The starting design is a 63-residue minibinder with three helices, set against a DUF1566 domain-containing protein from Gammaproteobacteria.

Target: MIKKLAVTLILPLLLTGCDQLSEKDRVLREQNFVRVTADGSIYTGSGNFAEDPWACVYDKSTGLHWEVKNAQPGLRAAKNTYTWHDPDMRKAYIGVPNGGSCTGSDCDAISFLKEVNKEGICGLSEWHLPENIEMGSIAFISKNKEIDPIFRNFFPNTQSADYWTSSTYAFQGGSAWAWDFKLGFDHVDWQKNPKHIRLVHGKVGDDYIKKNKNGLFGEKPERRE

Starting design: MIKLTDDEKFKLFNKIWKKFHPEFREQGITSSDFEEIFEPELPSGDFPKEFGKIVKEIRKKVR

Backbone model:
């Protein structure tokens, strides 16, 4: 009853339109990103990625480090795609091995992750596929389609397409959440469909999780997964 | 009255979220919130006014 009533009330209200994040908010958000060199030191170069590349981005607002993708072919090439795959899930749906189009590893999420972690990025190991909420932290969501949903001066070579998250969709086996960086929104899709991947290192703090999980309805019951 | 298959629910979920996520997020509704609201309640009752057009559109594309 309560969930049904909330859906009914929310949908009519949302049809009246609402404000979106401002350009001021974009400028403030951008100040939290720090470019990091391949050896893990703070980047002090020109900011021209083709001439003077960086390897990851540190986000001061979350404490996370983010993989930076390469334009050239190779393990971390931006154009590589992967099927979703997690054989360690204790559920019926573990995804599809090697269904993508890539070089440097088998073309699925777990194989790419394992290969990356052999060498590491920015002097860090234990990179992982981001949860949906983590991936959303680097998206810039706006109704204005002219506004880029990602900060390309920190995340060059980002494809205007889907990026996998580790978050499964609770109500349809064989699906998972992804972020579309063409329009800047998350959605669900079948795990067999190849998508790009951007890895993350670290763990968001509990305050961030609480702020971003507990929306209109407060604390939620444990999800079915 | 209207009973959606799991595949129809899946497509309807994405279509509604894609269209309205900026407004939803401005009101504090995350994708996690929408997931919890949408799936248990739809299509358990009569709601031809709220979703009838969308359900008909989805059924044309699925068929």
């Amino acid at each position: 009853m309560i969930k049904k009533l909330a859906v009914t009330l929310i949908l009519p209200l949302l049809l009246t339109g609402c404000d979106q994040l401002s350009e001021k908010d974009r400028v403030l958000r951008e100040q939290n990103f720090v470019r990091v060199t391949a050896d893990g030191s703070i980047y002090t170069g020109s900011g021209n990625f083709a001439e003077d590349p960086w390897a990851c981005v540190y986000d001061k607002s979350t404490g996370l480090h983010w993989e930076v993708k390469n334009a050239q072919p190779g393990l971390r090439a931006a154009k590589n795609t992967y099927t979703w795959h997690d054989p360690d899930m204790r559920k019926a749906y573990i995804g599809v091995p090697n269904g993508g189009s890539c070089t440097g590893s088998d073309c699925d999420a777990i194989s790419f992750l394992k290969e990356v972690n052999k060498e590491g990025i920015c002097g860090l190991s234990e990179w992982h596929l981001p949860e949906n909420i983590e991936m959303g932290s680097i998206a810039f969501i706006s109704k204005n389609k002219e506004i880029d949903p990602i900060f390309r001066n920190f995340f060059p070579n980002t494809q205007s397409a889907d990026y996998w998250t580790s978050s499964t969709y609770a109500f349809q086996g064989g699906s998972a959440w992804a972020w579309d960086f063409k329009l800047g929104f998350d959605h669900v899709d079948w795990q067999k469909n190849p998508k790009h991947i951007r890895l993350v290192h670290g763990k968001v703090g509990d305050d961030y999780i609480k702020k971003n999980k507990n929306g209109l309805f407060g604390e939620k019951p444990e999800r079915r997964e | 009255m209207i009973k959606l298959t799991d595949d129809e629910k899946f497509k309807l979920f994405n279509k509604i979220w894609k269209k309205f996520h900026p407004e939803f997020r401005e009101q504090g509704i995350t994708s996690s919130d929408f997931e919890e609201i949408f799936e248990p309640e739809l299509p358990s009752g009569d709601f031809p006014k709220e979703f009838g057009k969308i359900v008909k559109e989805i059924r044309k594309k699925v068929r």

Binder helix 1 lies across the target strands bearing W177, D186 and V188, and its far end reaches the loop holding the target's K143. Helix 2 and the following loop meet the target's Y169 and F171.

All structures and binding effects here are computed from modelled interfaces, and none is measured. Each trial alters the template, the best design so far, and changes carry forward only when the variant replaces it. Changed positions always belong to the binder.

## Trial 1

Problem: F24 in helix 1 has no stable target contact, while loop residue G28 forms a backbone hydrogen bond with the target's L216. What do F24W and G28S do?

Solution: They are predicted to weaken binding, and the variant has no reliable pose. Serine may resist a backbone shape open to glycine, or tryptophan may be too bulky.

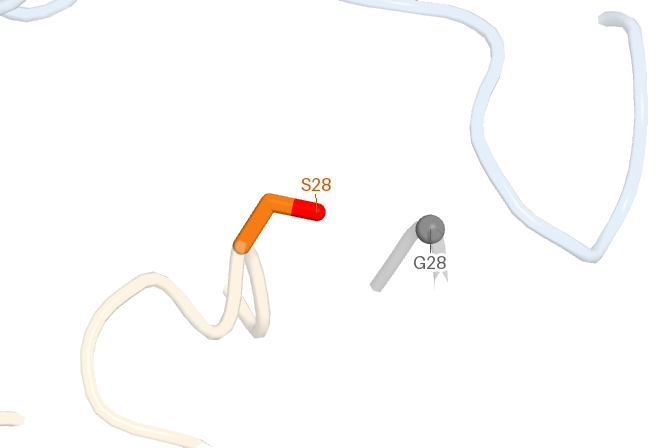
G28S, with the variant laid onto the earlier pose, shows the old side chain in gray and the new in orange; target residues, blue in these close-ups, are too distant to appear. These views use one predicted model apiece and draw its polar contacts as dashes; a bond that most other predictions lack is treated as absent in the text.

## Trial 2

Problem: In helix 1, F10 packs against the target's Y169, Q172, S175, V188, D189 and W190, and D6 grazes its Q172. F20 and F51 make no lasting target contact. How do D6E, F10W, F20R and F51Y fare?

Solution: Predicted affinity decreases, and the binder's placement becomes uncertain. Tryptophan may overfill the enclosed space at position 10, though any of the four could contribute.

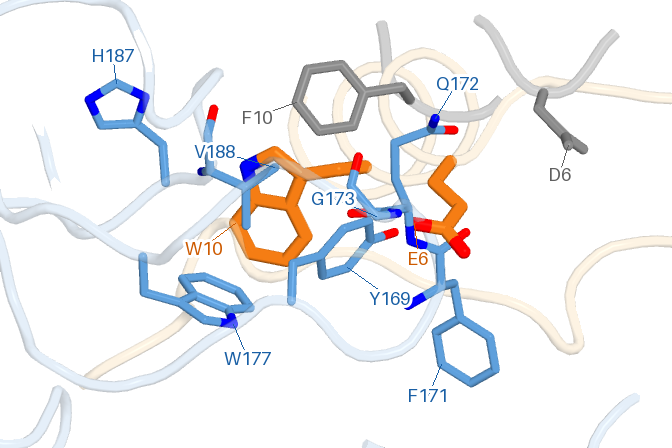
F10W and D6E, with the variant laid onto the earlier pose, appear near the target's Y169, Q172 and V188.

## Trial 3

Problem: Loop residue E39 hydrogen-bonds to the target's Y169 and rests on its F171. E41 brushes the target's K4, and D7 is free of steady contact. Are D7F, E39V and E41Y useful?

Solution: The set is expected to hurt, with no dependable pose. Three acids become greasier residues, and the loop may prefer a polar group at position 39.

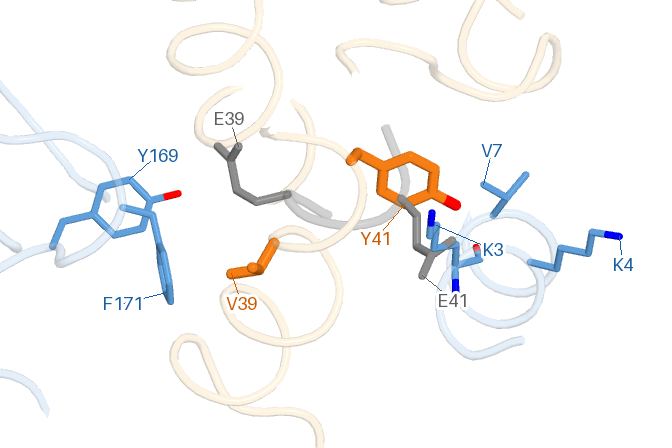
E41Y and E39V are shown with the target's K4, Y169 and F171.

## Trial 4

Problem: Along helix 1, F13 packs against the target's Y169, W177 and V188, and E23 forms a salt bridge with its K143. What follows from F13V and E23L?

Solution: The pair is predicted to be harmful, and the complex cannot be modelled with confidence. Valine probably underfills the aromatic patch, and leucine cannot pair with lysine's charge.

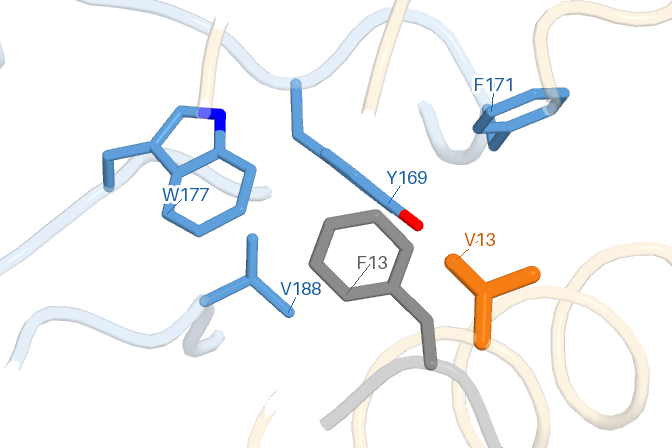
F13V is shown with the target's Y169, W177 and V188.

## Trial 5

Problem: F13 sits on that same patch, P22 in helix 1 leans on the target's K143, and E39 touches its Y169 and F171. What do F13H, P22I and E39D bring?

Solution: They are predicted to strengthen binding, and all three enter the template. The pose shifts. H13 keeps phenylalanine's packing and hydrogen-bonds to the target's Y169, which the shorter D39 releases while staying on the target's F171. I22 packs against the target's I141 as well as K143. A ring with polar nitrogens plausibly suits a tyrosine neighbour, but no change is tested alone.

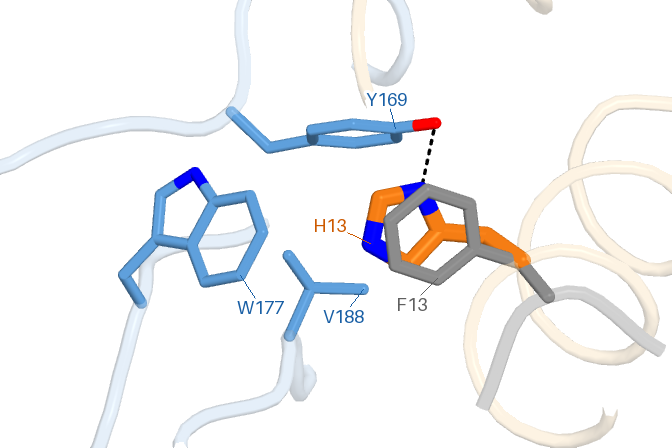
F13H is shown with the target's Y169, W177 and V188.

## Trial 6

Problem: In helix 1, D7 now skims the target's Q172 and W190, while E26 has no steady partner. What is the effect of D7K and E26L?

Solution: Predicted affinity decreases sharply, and no trustworthy pose emerges. The sparse original contacts do not explain so large a drop.

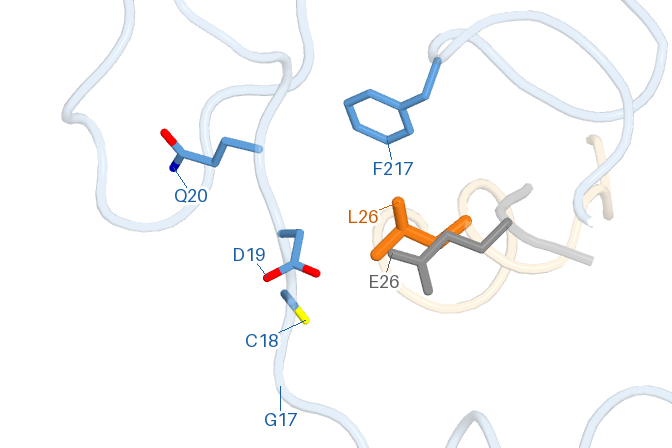
E26L is shown with the target's C18, D19 and Q20.

## Trial 7

Problem: E35 in helix 2 packs along the target's Y169, A170, F171 and W177, bonds to the A170 backbone and pairs with the target's R223. D39 touches the target's F171; Q27 and E50 lack steady contacts. How do Q27M, E35D, D39N and E50R perform?

Solution: They are expected to hurt, leaving the pose in doubt. Aspartate keeps the charge at position 35 but may be too short to reach glutamate's partners.

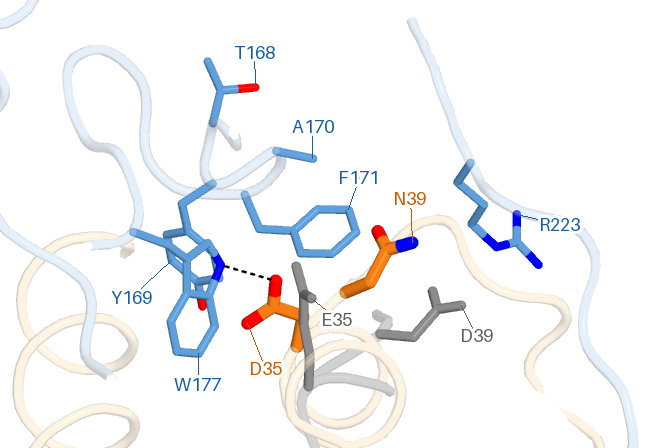
E35D and D39N are shown with the target's Y169, A170, F171 and R223.

## Trial 8

Problem: D7 lightly touches the target's Q172 and W190, E23 its L14, and loop residue P48 its L216. F20 has no steady partner. What comes of D7E, F20N, E23P and P48L?

Solution: The combination is predicted to weaken binding. E7 gains a hydrogen bond to the target's W190, but the pose shifts, and the binder's N14, I22 and R25 lose packing on the target's V188, K143 and I141, respectively. Proline, which cannot donate a backbone hydrogen bond, may distort helix 1.

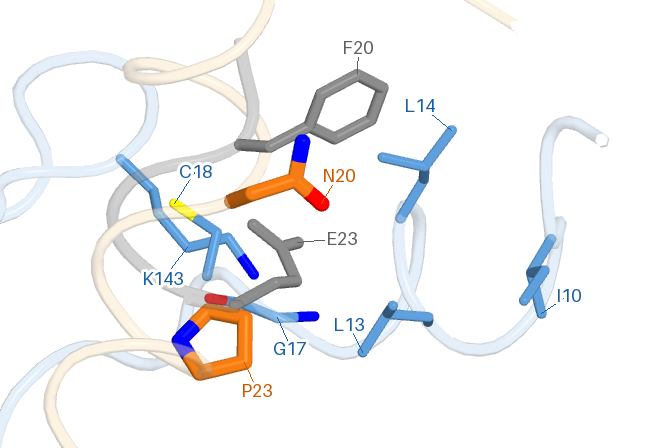
E23P and F20N are shown with the target's L14, C18 and K143.

## Trial 9

Problem: D6 rests on the target's Q172, K9 grazes its F171 and E23 its L14, while E50 in helix 3 makes no lasting contact. Do D6E, K9Q, E23N and E50S matter?

Solution: They are predicted to be very harmful, and the binder finds no convincing placement. These light contacts offer no clear explanation.

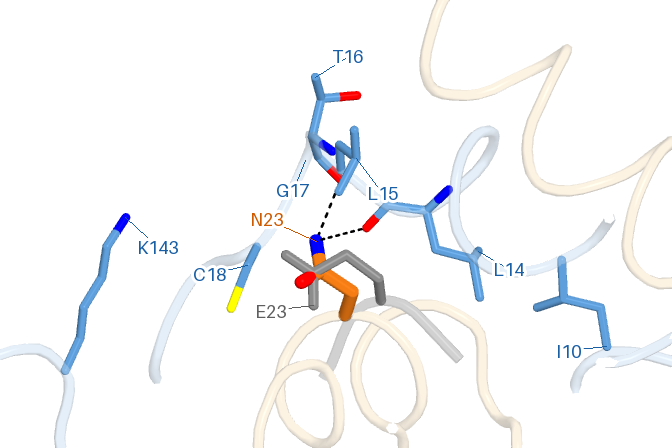
E23N is shown with the target's L14, C18 and K143.

## Trial 10

Problem: D6, near the start of helix 1, packs against the target's Q172. The terminal R63 has no steady target contact. What do D6P and R63A do?

Solution: Predicted affinity decreases. P6 only brushes the target's Q172, and A63 gains nothing. The thinner contact may matter in this template, but the two effects cannot be separated.

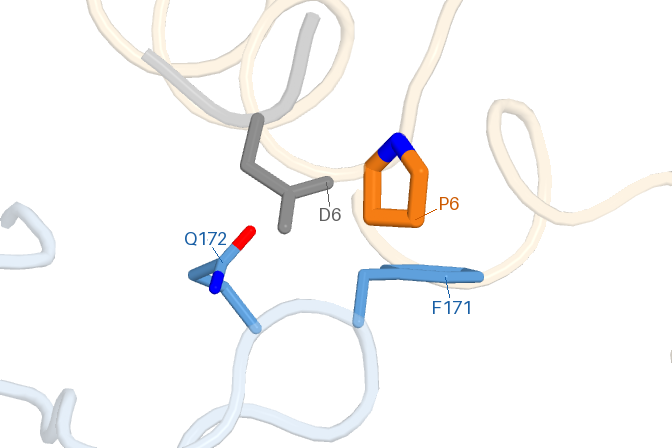
D6P is shown with the target's F171 and Q172.

## Trial 11

Problem: R25 in helix 1 lies against the target's I141 and forms a salt bridge with its D186. D7 skims the target's Q172 and W190. How do D7E and R25I fare?

Solution: The pair is expected to hurt badly, and no reliable pose remains. Isoleucine has neither arginine's reach nor its charge, so losing the salt bridge is a likely cause, although D7E may contribute.

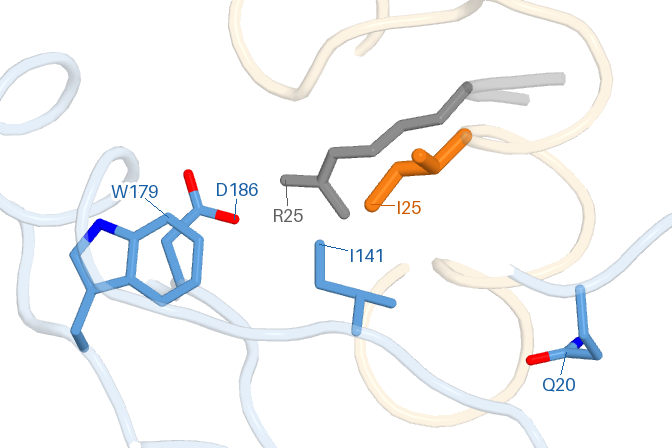
R25I is shown with the target's I141, W179 and D186.

## Trial 12

Problem: F10 packs against the target's Q172, S175, V188, D189 and W190, and D7 just reaches its Q172 and W190. What follows from D7K and F10I?

Solution: Predicted affinity increases greatly, and both changes join the template. I10 keeps the target's Q172, V188 and W190, while K7 has no steady contact. The binder's D6, G28 and T30 gain hydrogen bonds to the target's Q172, L216 and K213, respectively, though some other contacts lapse. A smaller hydrophobic residue may seat the helix better, consistent with the tryptophan in trial 2. D7K also appeared in trial 6, so its own role is unclear.

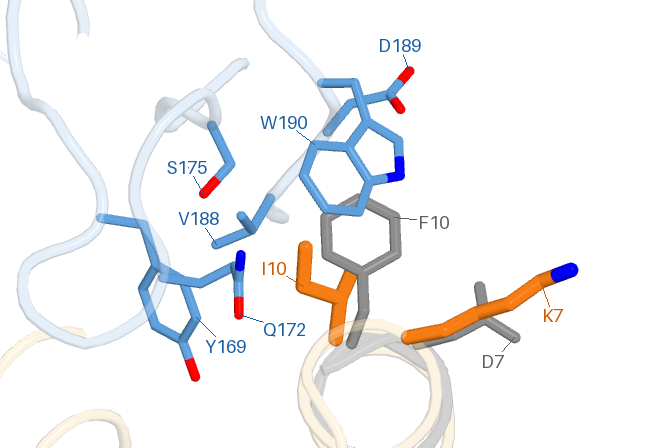
F10I and D7K are shown with the target's Q172, V188 and W190.

## Trial 13

Problem: E23 now forms a salt bridge with the target's K143. D39 forms one with the target's R224 and touches its F171. I29 grazes the target's L216, and I54 has no steady partner. What about E23M, I29L, D39E and I54M?

Solution: They are predicted to weaken binding severely, with no credible pose. Methionine gives up a charge pair, and the longer acid may fit the present loop poorly.

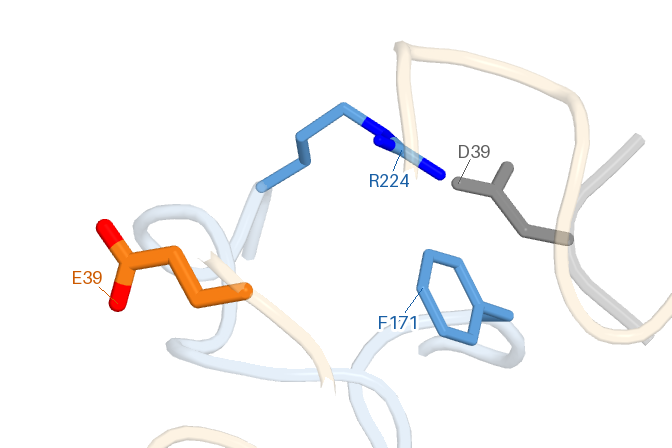
D39E, with the variant laid onto the earlier pose, appears beside the target's F171 and R224.

## Trial 14

Problem: D33 in helix 2 bonds to the backbone of the target's L216 and F217 and pairs with its K220. F20 and F24 lack stable target contacts. How do F20L, F24W and D33F perform?

Solution: The set is predicted to be harmful. In a shifted pose, F33 packs against the target's N214, F217 and P221 and makes a backbone hydrogen bond with its K213. The salt bridge at position 33 disappears, as does the one between the binder's R25 and the target's D186. The new packing probably fails to repay those losses.

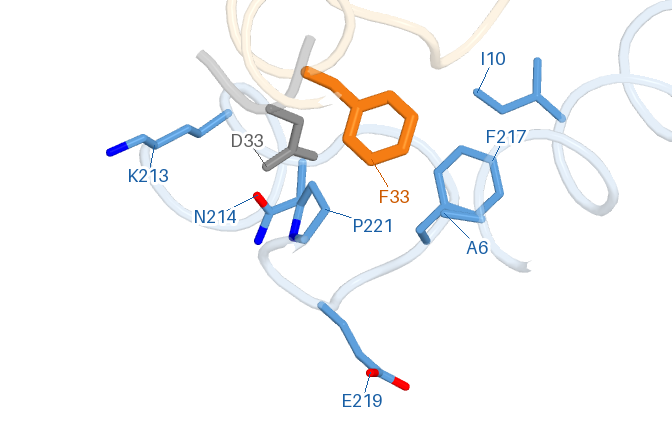
D33F is shown with the target's K213, N214, F217 and P221.

## Trial 15

Problem: I37 in helix 2 and loop residue F47 both pack against the target's F217, while E26 has no steady partner. What do E26N, I37M and F47M bring?

Solution: Predicted affinity decreases steeply, and the pose is unresolved. Two flexible methionines may hold the target's ring less well than a branched chain and an aromatic one.

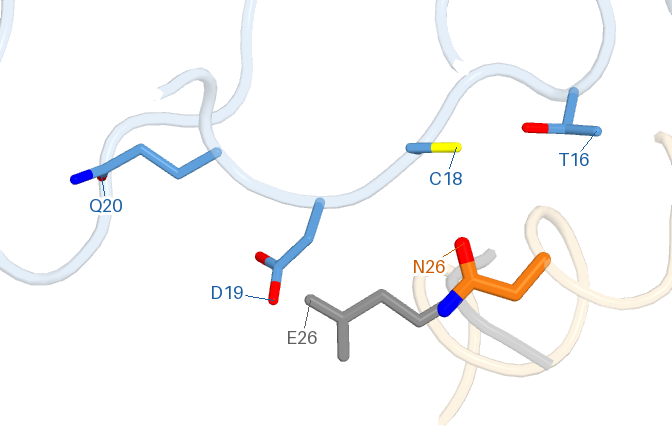
E26N is shown with the target's C18, D19 and Q20.

## Trial 16

Problem: D6 hydrogen-bonds to the target's Q172, and E26 still lacks a partner. Loop residue T30 touches the target's N212 and bonds to its K213 backbone, while E36 in helix 2 rests on its K220. What is the effect of D6P, E26L, T30S and E36T?

Solution: They are expected to help greatly, and the template takes all four. The pose shifts. L26 packs against the target's C18, D19, Q20 and G218, and P6 against its Q172 and W190. S30 and T36 make little or no contact, while the binder's K9 gains a hydrogen bond to the target's Q172.

Leucine may bury more readily than glutamate, and proline is often tolerated near a helix's start. Yet E26L and D6P belonged to losing variants in trials 6 and 10, so any benefit seems to depend on the surrounding changes.

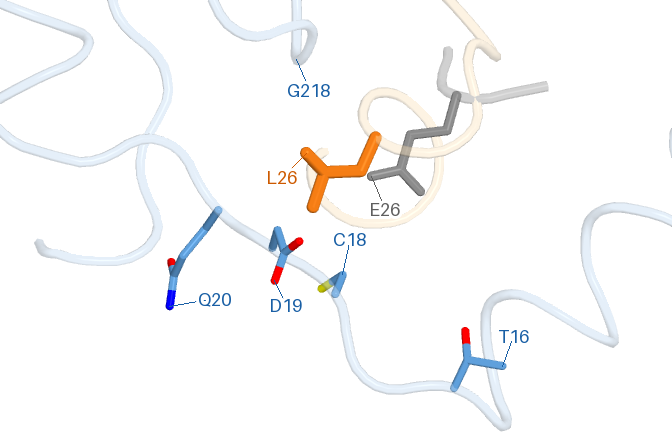
E26L is shown with the target's C18, D19, Q20 and G218.

## Trial 17

Problem: Q27, at the end of helix 1, now packs against the target's L13, and loop residue P40 against its F171. How do Q27R and P40E fare?

Solution: The pair is predicted to weaken binding greatly. R27 only grazes the target's P12 and L15, and E40 its K4. The binder's K9 and H13 lose their hydrogen bonds to the target's Q172 and Y169. Charged side chains probably suit these nonpolar surfaces poorly.

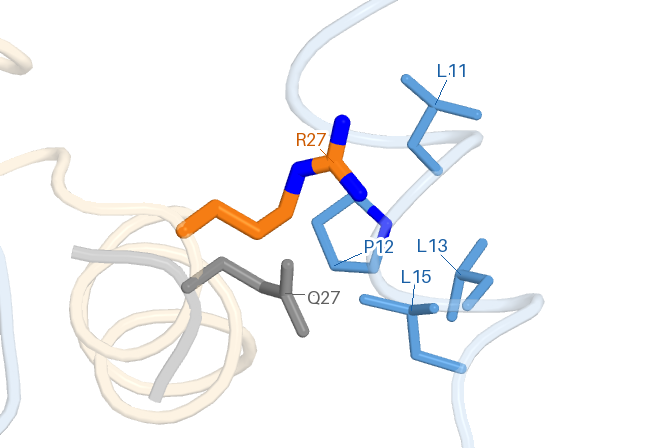
Q27R is shown with the target's P12, L13 and L15.

## Trial 18

Problem: F20 packs against the target's L14, Q27 against its L13, P40 against its F171, and P48 against its V7 and L11. What comes of F20Y, Q27N, P40E and P48L?

Solution: They are expected to hurt. The pose shifts, N27 keeps only a glancing contact, and the other three have no steady partners. The binder's K9 and H13 lose the same bonds as in trial 17. P40E is common to both trials, suggesting, without proving, that proline helps hold this side of the interface.

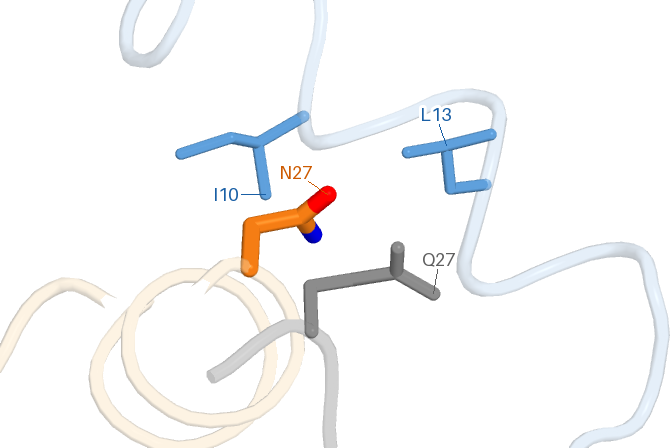
Q27N is shown with the target's I10 and L13.

## What the predictions favor

The best design comes from trial 16 and carries D6P, D7K, F10I, F13H, P22I, E26L, T30S, E36T and E39D. Its modelled interface is confident, and it is predicted to bind far better than the start.

Final design: MIKLTPKEKIKLHNKIWKKFHIEFRLQGISSSDFETIFDPELPSGDFPKEFGKIVKEIRKKVR

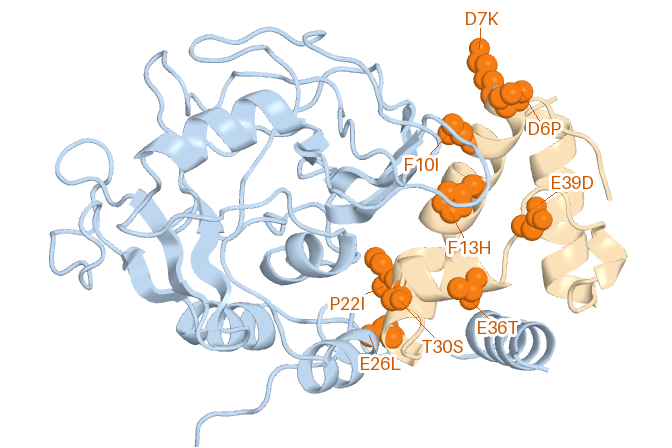
The final complex shows the target in pale blue and the binder in pale orange, with side chains that differ from the start as orange spheres.

The predictions favor a helix 1 that combines packing with well-placed polar groups. Binder position 10 suits a medium-sized hydrophobic residue against the target's V188 and W190, and position 13 a ring that can hydrogen-bond to the target's Y169. The binder's N14 and W17, never varied, bond to the target's V188 and D186. Aliphatic side chains at binder positions 22 and 26 cover the target's I141 and C18.

The favored charges are the binder's R25 opposite the target's D186, E23 opposite its K143, and D33 near a target lysine. The binder's E35, D39 and P40 line the target's loop around F171, while the binder's F20, F24, I37, F47, P48 and F51 meet the target's hydrophobic N-terminal helix.

The predictions argue against extra bulk at binder position 10, shorter side chains at 13 or 35, charge at 27 or 40, and trading salt bridges for nonpolar packing. Every trial combines changes, so each preference is an inference that may not transfer to another template.